# Side-chain replacements in a minibinder against a phage tail assembly protein

The target was a phage tail assembly protein from an unclassified Streptomyces, possibly a single domain of it.

Target sequence: MASFTLDNIRAAADAKYGSTDIEVDEKTTVHLLNPLRLPKEKRDQLVALQDKMDDDGADQEKVISDALRLVADHPKKAEALLTAVGGDLAVLAQIFETYGKGSQVGEASASAA

Starting binder sequence: SSSSEREREIILLFIQLIILFIFFPLIAQQFDAERLRRVLARAEEEEEEEDEEEDEDERLLRRQYRRYLRAMRRYEAAVSD

Predicted complex (target, then binder):
Amino acid sequence: MASFTLDNIRAAADAKYGSTDIEVDEKTTVHLLNPLRLPKEKRDQLVALQDKMDDDGADQEKVISDALRLVADHPKKAEALLTAVGGDLAVLAQIFETYGKGSQVGEASASAA
Amino acid sequence: SSSSEREREIILLFIQLIILFIFFPLIAQQFDAERLRRVLARAEEEEEEEDEEEDEDERLLRRQYRRYLRAMRRYEAAVSD
């Protein structure tokens, strides 16, 4: 007999499709949500945002910042993170690299656990 | 020329590639393997002719994959020299 509680199923999903959590300060932790756990509205906006990335006239830093805003669990937390980063592209690159590795589903999350 | 400006461009391309890689599955998961292969094969073609039978999801996927290929080529050129 195989019966699973909803709590056990949620815990498995949290472990496998976990967020990337960044402590901005002692009171603020921003959770960058796994793309598969984003609401459809946010997923659609991310798809639309990608149209801007290849535009020669685009403000690429703004597009990158907007992507971060869309995946964060709360808009005010995203703004706090972006303010703390202060436009440091090396820090942004590390954030996205960490987020990308964690979002590659299962394997990276299992390693982190 | 400025090496710090080149480093900035390389970093921005790297982030762009990560973003494209992270979000490509959100578009592609709607497709079965055969349909996906067909759309990606068309995306690698040099011609600009749009397929009149192509729906909006296929057009979006083709466009995004072409963006990925272009960004990858730019990144490889910048890193190699």

Nothing was measured at the bench: all structures and effects on binding are computed predictions.

Step 1. The first replacement was glutamine 64 to leucine, in the binder's third helix, where the glutamine grazed the target's Val47 and Gln50. Predicted affinity fell, and the starting design remained the parent sequence. The variant could not be placed reliably on the target, but leucine's inability to hydrogen bond may be a drawback beside Gln50.

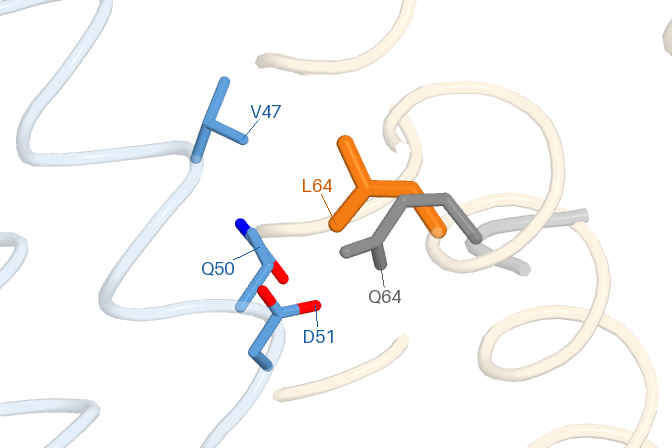
Binder glutamine 64 (gray) to leucine (orange), with target Val47, Gln50 and Asp51 (blue). Dashes in these pictures mark polar contacts in a single prediction; the text goes by what most predictions agree on, which may be fewer bonds.

Step 2. Leucine 26 of the binder's first helix, resting against target Pro35 and Arg43, was changed to proline. Predicted binding was about the same, so the parent sequence stayed. Proline met target Pro35 and Leu36, while binder Phe14 gained packing on target Glu97, perhaps offsetting the lost Arg43 contact.

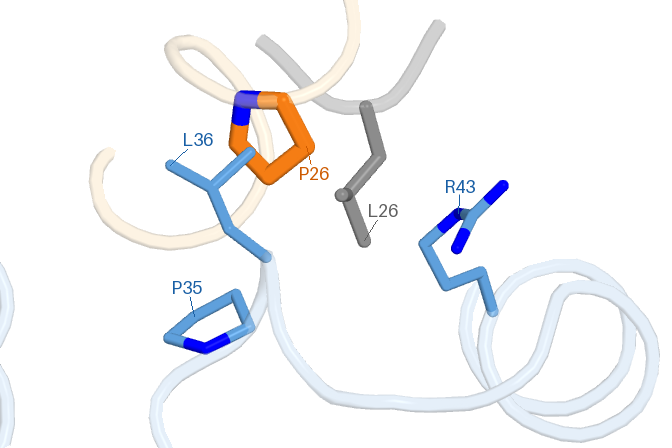
Leucine 26 to proline, with target Pro35, Leu36 and Arg43.

Step 3. Leucine 12, a first-helix residue lying against target Leu89, was changed to alanine. Predicted binding was weaker, and the replacement was dropped. No dependable bound structure emerged; alanine's methyl group was probably too small to maintain the hydrophobic contact.

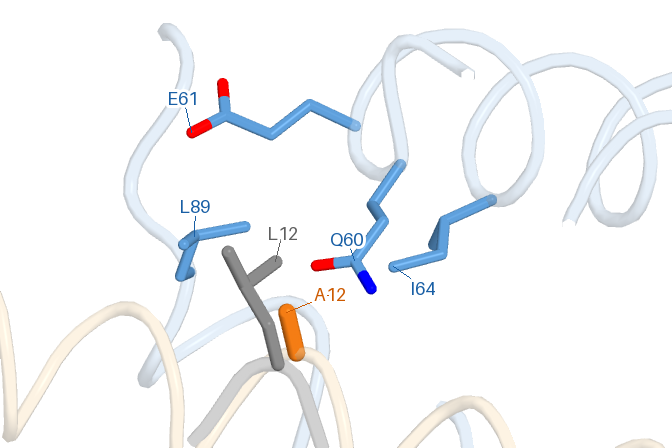
Leucine 12 to alanine, with target Gln60, Glu61, Ile64 and Leu89.

Step 4. Leucine 26, next to target Pro35 and Arg43, was changed to glutamine. Predicted affinity held steady, and leucine was retained. Glutamine kept both contacts and hydrogen bonded to the Pro35 backbone, which may have compensated for its greater polarity.

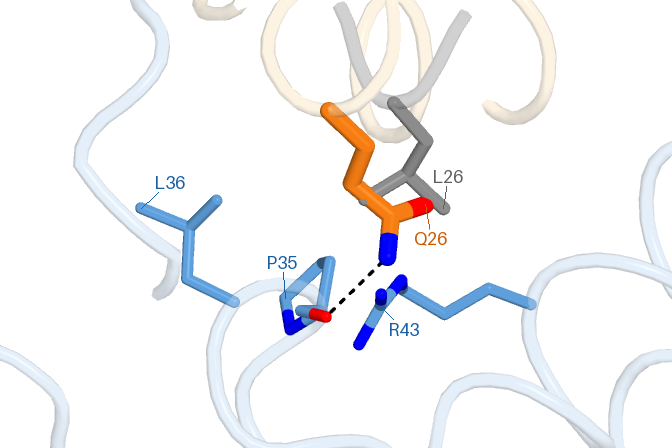
Leucine 26 to glutamine, with target Pro35, Leu36 and Arg43.

Step 5. In the first helix, leucine 20 only brushed target Gln50 and was changed to threonine. With no real shift in predicted affinity, the parent sequence stood. Threonine lightly touched target Gln50 and Met53, suggesting that neither side chain contributed much.

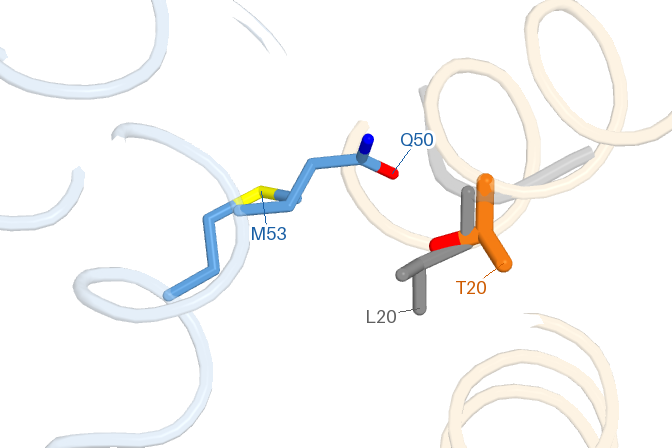
Leucine 20 to threonine, with target Gln50 and Met53.

Step 6. Arginine 74, on the third helix and just within reach of target Asp54 and Asp56, was changed to asparagine. Predicted binding was similar, and arginine stayed. Asparagine made no lasting contact with the target, so the positive charge at this fringe seemed dispensable.

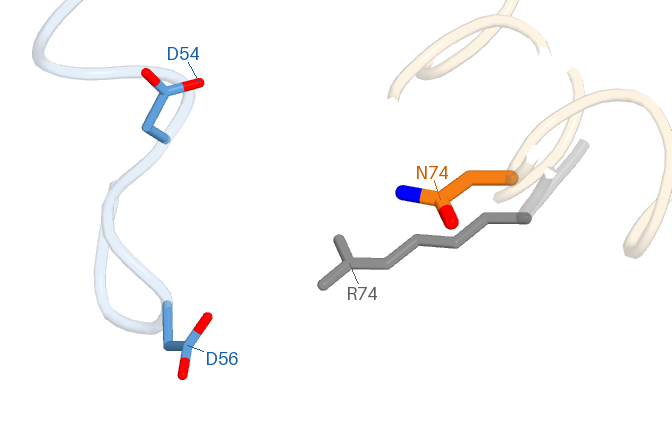
Arginine 74 to asparagine, with target Asp54 and Asp56.

Step 7. Arginine 8 of the first helix, which formed a salt bridge with target Glu61 and packed against Leu89, was changed to lysine. Predicted affinity was essentially unchanged, as was the parent sequence. Lysine reproduced both interactions, probably because it also carries a positive charge on a long aliphatic stem.

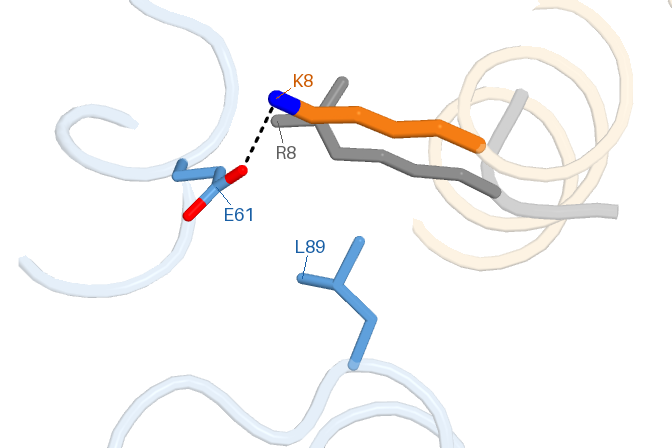
Arginine 8 to lysine, with target Glu61 and Leu89.

Step 8. Isoleucine 19 was changed to arginine, at a first-helix position that contacted target Ile64 and Phe96. Predicted affinity fell sharply, and the variant was discarded. Its placement on the target was uncertain. The likely cause was the cost of stripping water from a charged group among nonpolar side chains.

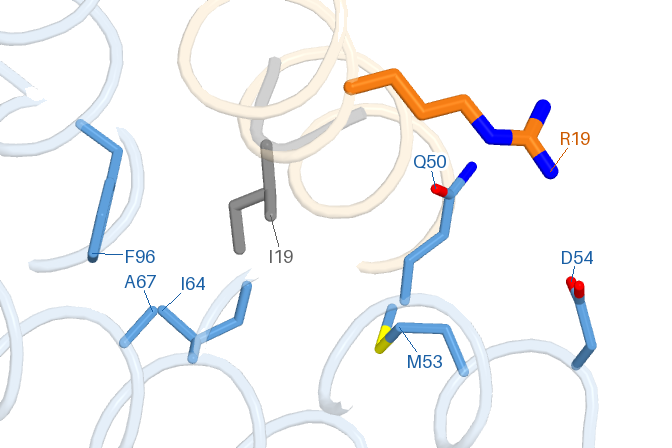
Isoleucine 19 to arginine, with target Gln50, Met53, Asp54, Ile64, Ala67 and Phe96.

Step 9. One helical turn earlier, isoleucine 15 nestled among target Ile64, Leu92, Ala93 and Phe96, and it was changed to lysine. Predicted binding was far weaker, so isoleucine remained. No trustworthy complex was obtained, presumably because this hydrophobic patch offered nothing to balance a buried charge.

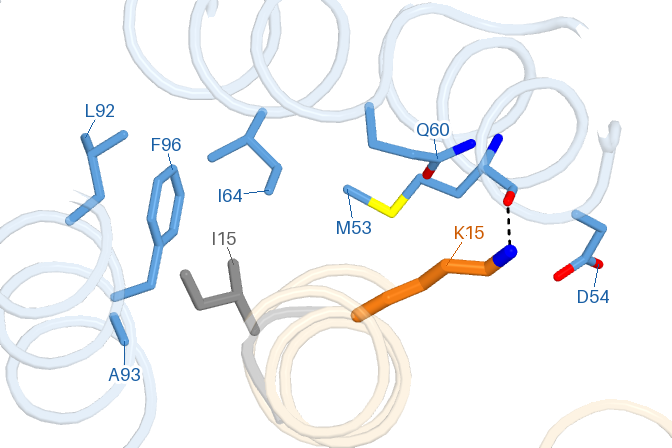
Isoleucine 15 to lysine, with target Met53, Asp54, Gln60, Ile64, Leu92, Ala93 and Phe96.

Step 10. Phenylalanine 14 of the first helix, in glancing contact with target Ala93 and Glu97, was changed to tyrosine. Predicted affinity rose, and this variant became the parent sequence. Tyrosine packed against both residues and hydrogen bonded to Glu97. The added hydroxyl probably let the ring make use of a carboxylate beside the hydrophobic patch.

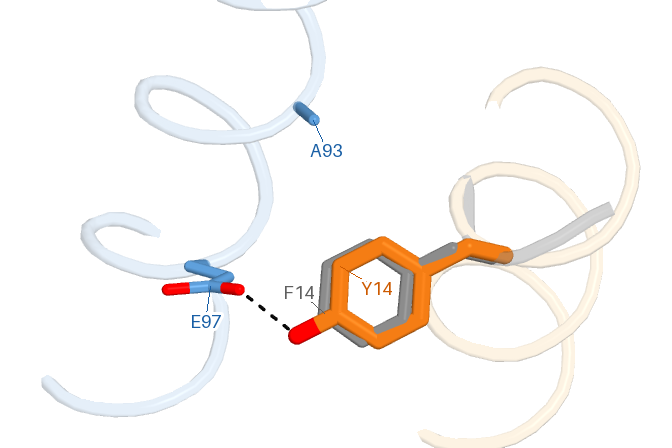
Phenylalanine 14 to tyrosine, with target Ala93 and Glu97.

Step 11. Phenylalanine 23, on the first helix against target Pro35, Leu46 and Val71, was changed to isoleucine. Predicted binding was stronger, and Ile23 joined Tyr14 in the parent sequence. Isoleucine lay against target Leu46 and Val47. Binder Ile19 gained packing on target Ala67, and binder Leu26 on Val47, whereas binder Tyr14, Leu20 and Ile22 lost packing on target Glu97, Gln50 and Gly100, respectively. The smaller side chain may have let the helix settle into a better fit.

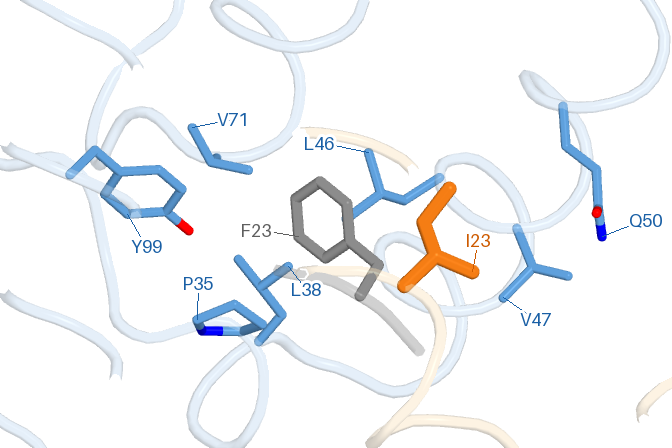
Phenylalanine 23 to isoleucine, with target Pro35, Leu38, Leu46, Val47, Gln50, Val71 and Tyr99.

Step 12. The binder's glutamine 64, by now packed against target Gln50, was changed to threonine. Predicted affinity was higher, and the replacement was carried forward. Threonine kept that packing and added a hydrogen bond to Gln50. Binder Tyr14 regained packing on target Glu97, and binder Arg67 reached target Met53. A short hydroxyl-bearing side chain seemed to suit Gln50 better than flexible glutamine or nonpolar leucine, although leucine was tried in an earlier parent sequence.

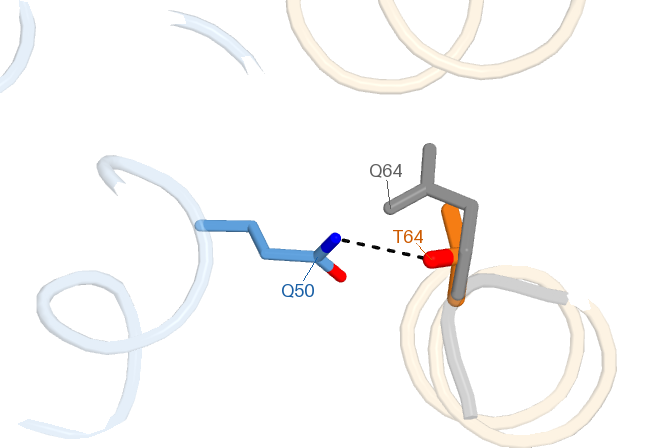
Glutamine 64 to threonine, with target Gln50.

Step 13. Leucine 12, now touching target Gln60 as well as Leu89, was changed to isoleucine. This made little difference to predicted affinity and was not adopted. Isoleucine held both contacts and also reached target Ile64. Together with the alanine result, this suggested that nonpolar bulk mattered more than branching.

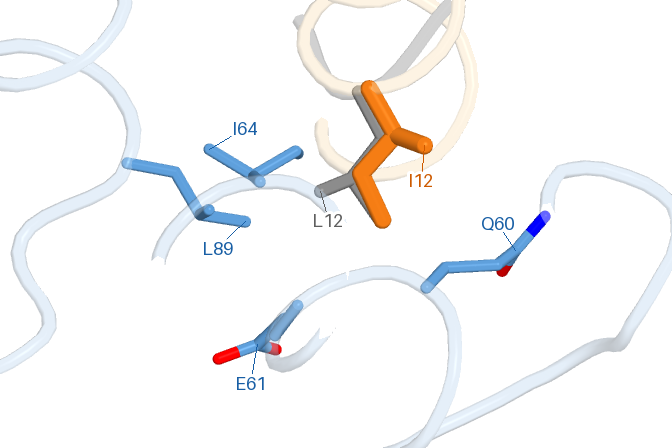
Leucine 12 to isoleucine, with target Gln60, Glu61, Ile64 and Leu89.

Step 14. Glutamine 16 of the first helix, which packed on target Met53 and hydrogen bonded to its backbone, was changed to lysine. Predicted binding was comparable, and glutamine was kept. Lysine still leaned on Met53 but packed against and hydrogen bonded to target Gln60, while binder Arg67 gained packing on target Asp54. Swapping hydrogen-bond partners appeared to be an even trade.

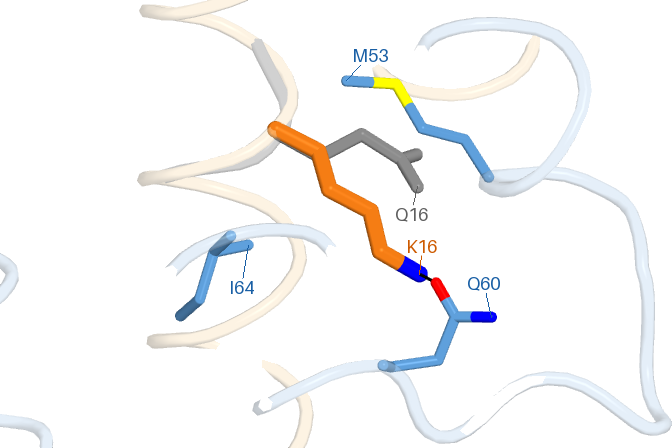
Glutamine 16 to lysine, with target Met53, Gln60 and Ile64.

Step 15. Isoleucine 15, still surrounded by target Ile64, Leu92, Ala93 and Phe96, was changed to leucine. Predicted affinity stayed level, leaving the parent sequence in place. Leucine touched the same residues. Unlike lysine, it preserved both size and hydrophobicity, which was probably what the patch required.

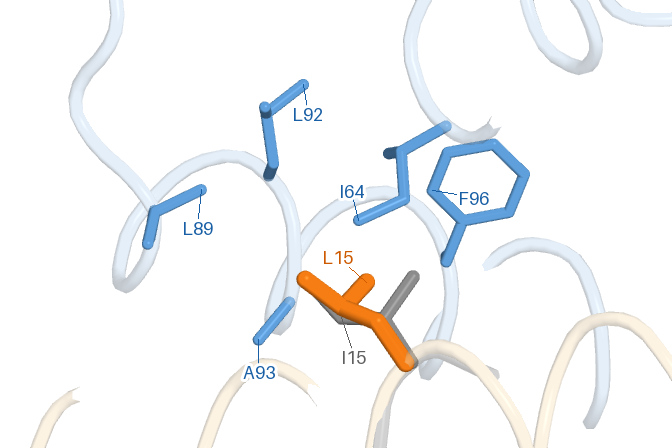
Isoleucine 15 to leucine, with target Ile64, Leu89, Leu92, Ala93 and Phe96.

Step 16. On the third helix, arginine 63 formed a salt bridge with target Asp51 and was changed to asparagine. Predicted binding hardly moved, and the replacement was set aside. Asparagine lost the bridge and only skimmed target Gln50. The bridge may have been redundant, since binder Arg67 also paired with Asp51.

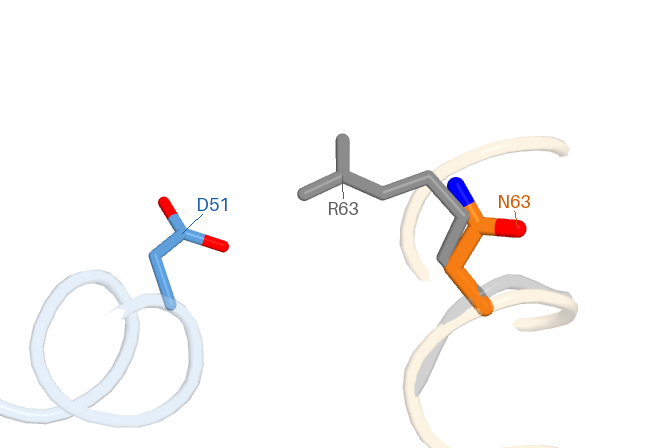
Arginine 63 to asparagine, with target Asp51.

Step 17. Leucine 26, which now contacted target Pro35, Leu36, Arg43 and Val47, was changed to asparagine. Predicted affinity was much lower, so leucine stayed. Asparagine kept only the Arg43 contact, and binder Tyr14 lost its hydrogen bond to target Glu97. Polarity alone is an unlikely explanation, as glutamine had been tolerated. Asparagine may have been too short and polar to cover Pro35, which both proline and glutamine contacted, though those were tried before leucine's contacts broadened.

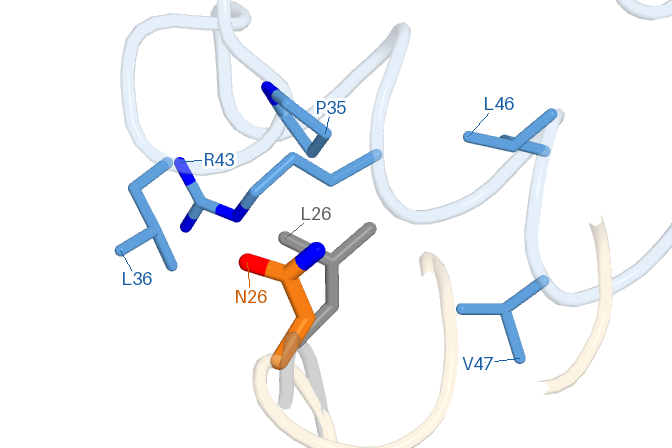
Leucine 26 to asparagine, with target Pro35, Leu36, Arg43, Leu46 and Val47.

The best design came from step 12 and combined phenylalanine 14 to tyrosine, phenylalanine 23 to isoleucine and glutamine 64 to threonine. Its predicted affinity was far higher than that of the starting design, and its interface was modelled with confidence.

Final binder sequence: SSSSEREREIILLYIQLIILFIIFPLIAQQFDAERLRRVLARAEEEEEEEDEEEDEDERLLRRTYRRYLRAMRRYEAAVSD

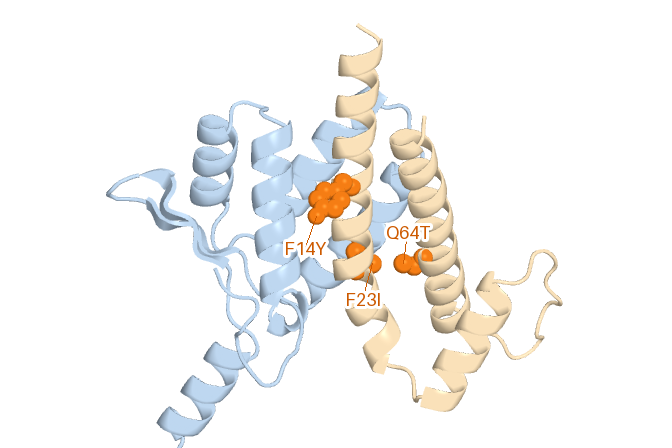
The final complex, with the target in pale blue, the binder in pale orange and the side chains that differ from the start as orange spheres.

For this target, the predictions favor a hydrophobic face on the binder's first helix. Positions 12, 15 and 19 call for sizeable aliphatic side chains against target Leu89, Ile64, Leu92 and Phe96, with leucine and isoleucine interchangeable at 12 and 15. Isoleucine is preferred to phenylalanine at 23, against target Leu46 and Val47, and leucine at 26 covers the neighboring surface around target Pro35. Binder Ile11, Ile18 and Ile22 extend this face but were never varied.

Around that core, the predictions favor hydroxyl groups beside polar partners: tyrosine at 14 for target Glu97 and threonine at 64 for target Gln50. Binder Arg67 and Arg70 pair with the acidic area formed by target Asp51 and Asp54, though their importance was not tested. Positions 8, 16, 20, 63 and 74 each tolerated an alternative. The predictions argue against a positive charge at 15 or 19, alanine at 12, leucine at 64 and asparagine at 26.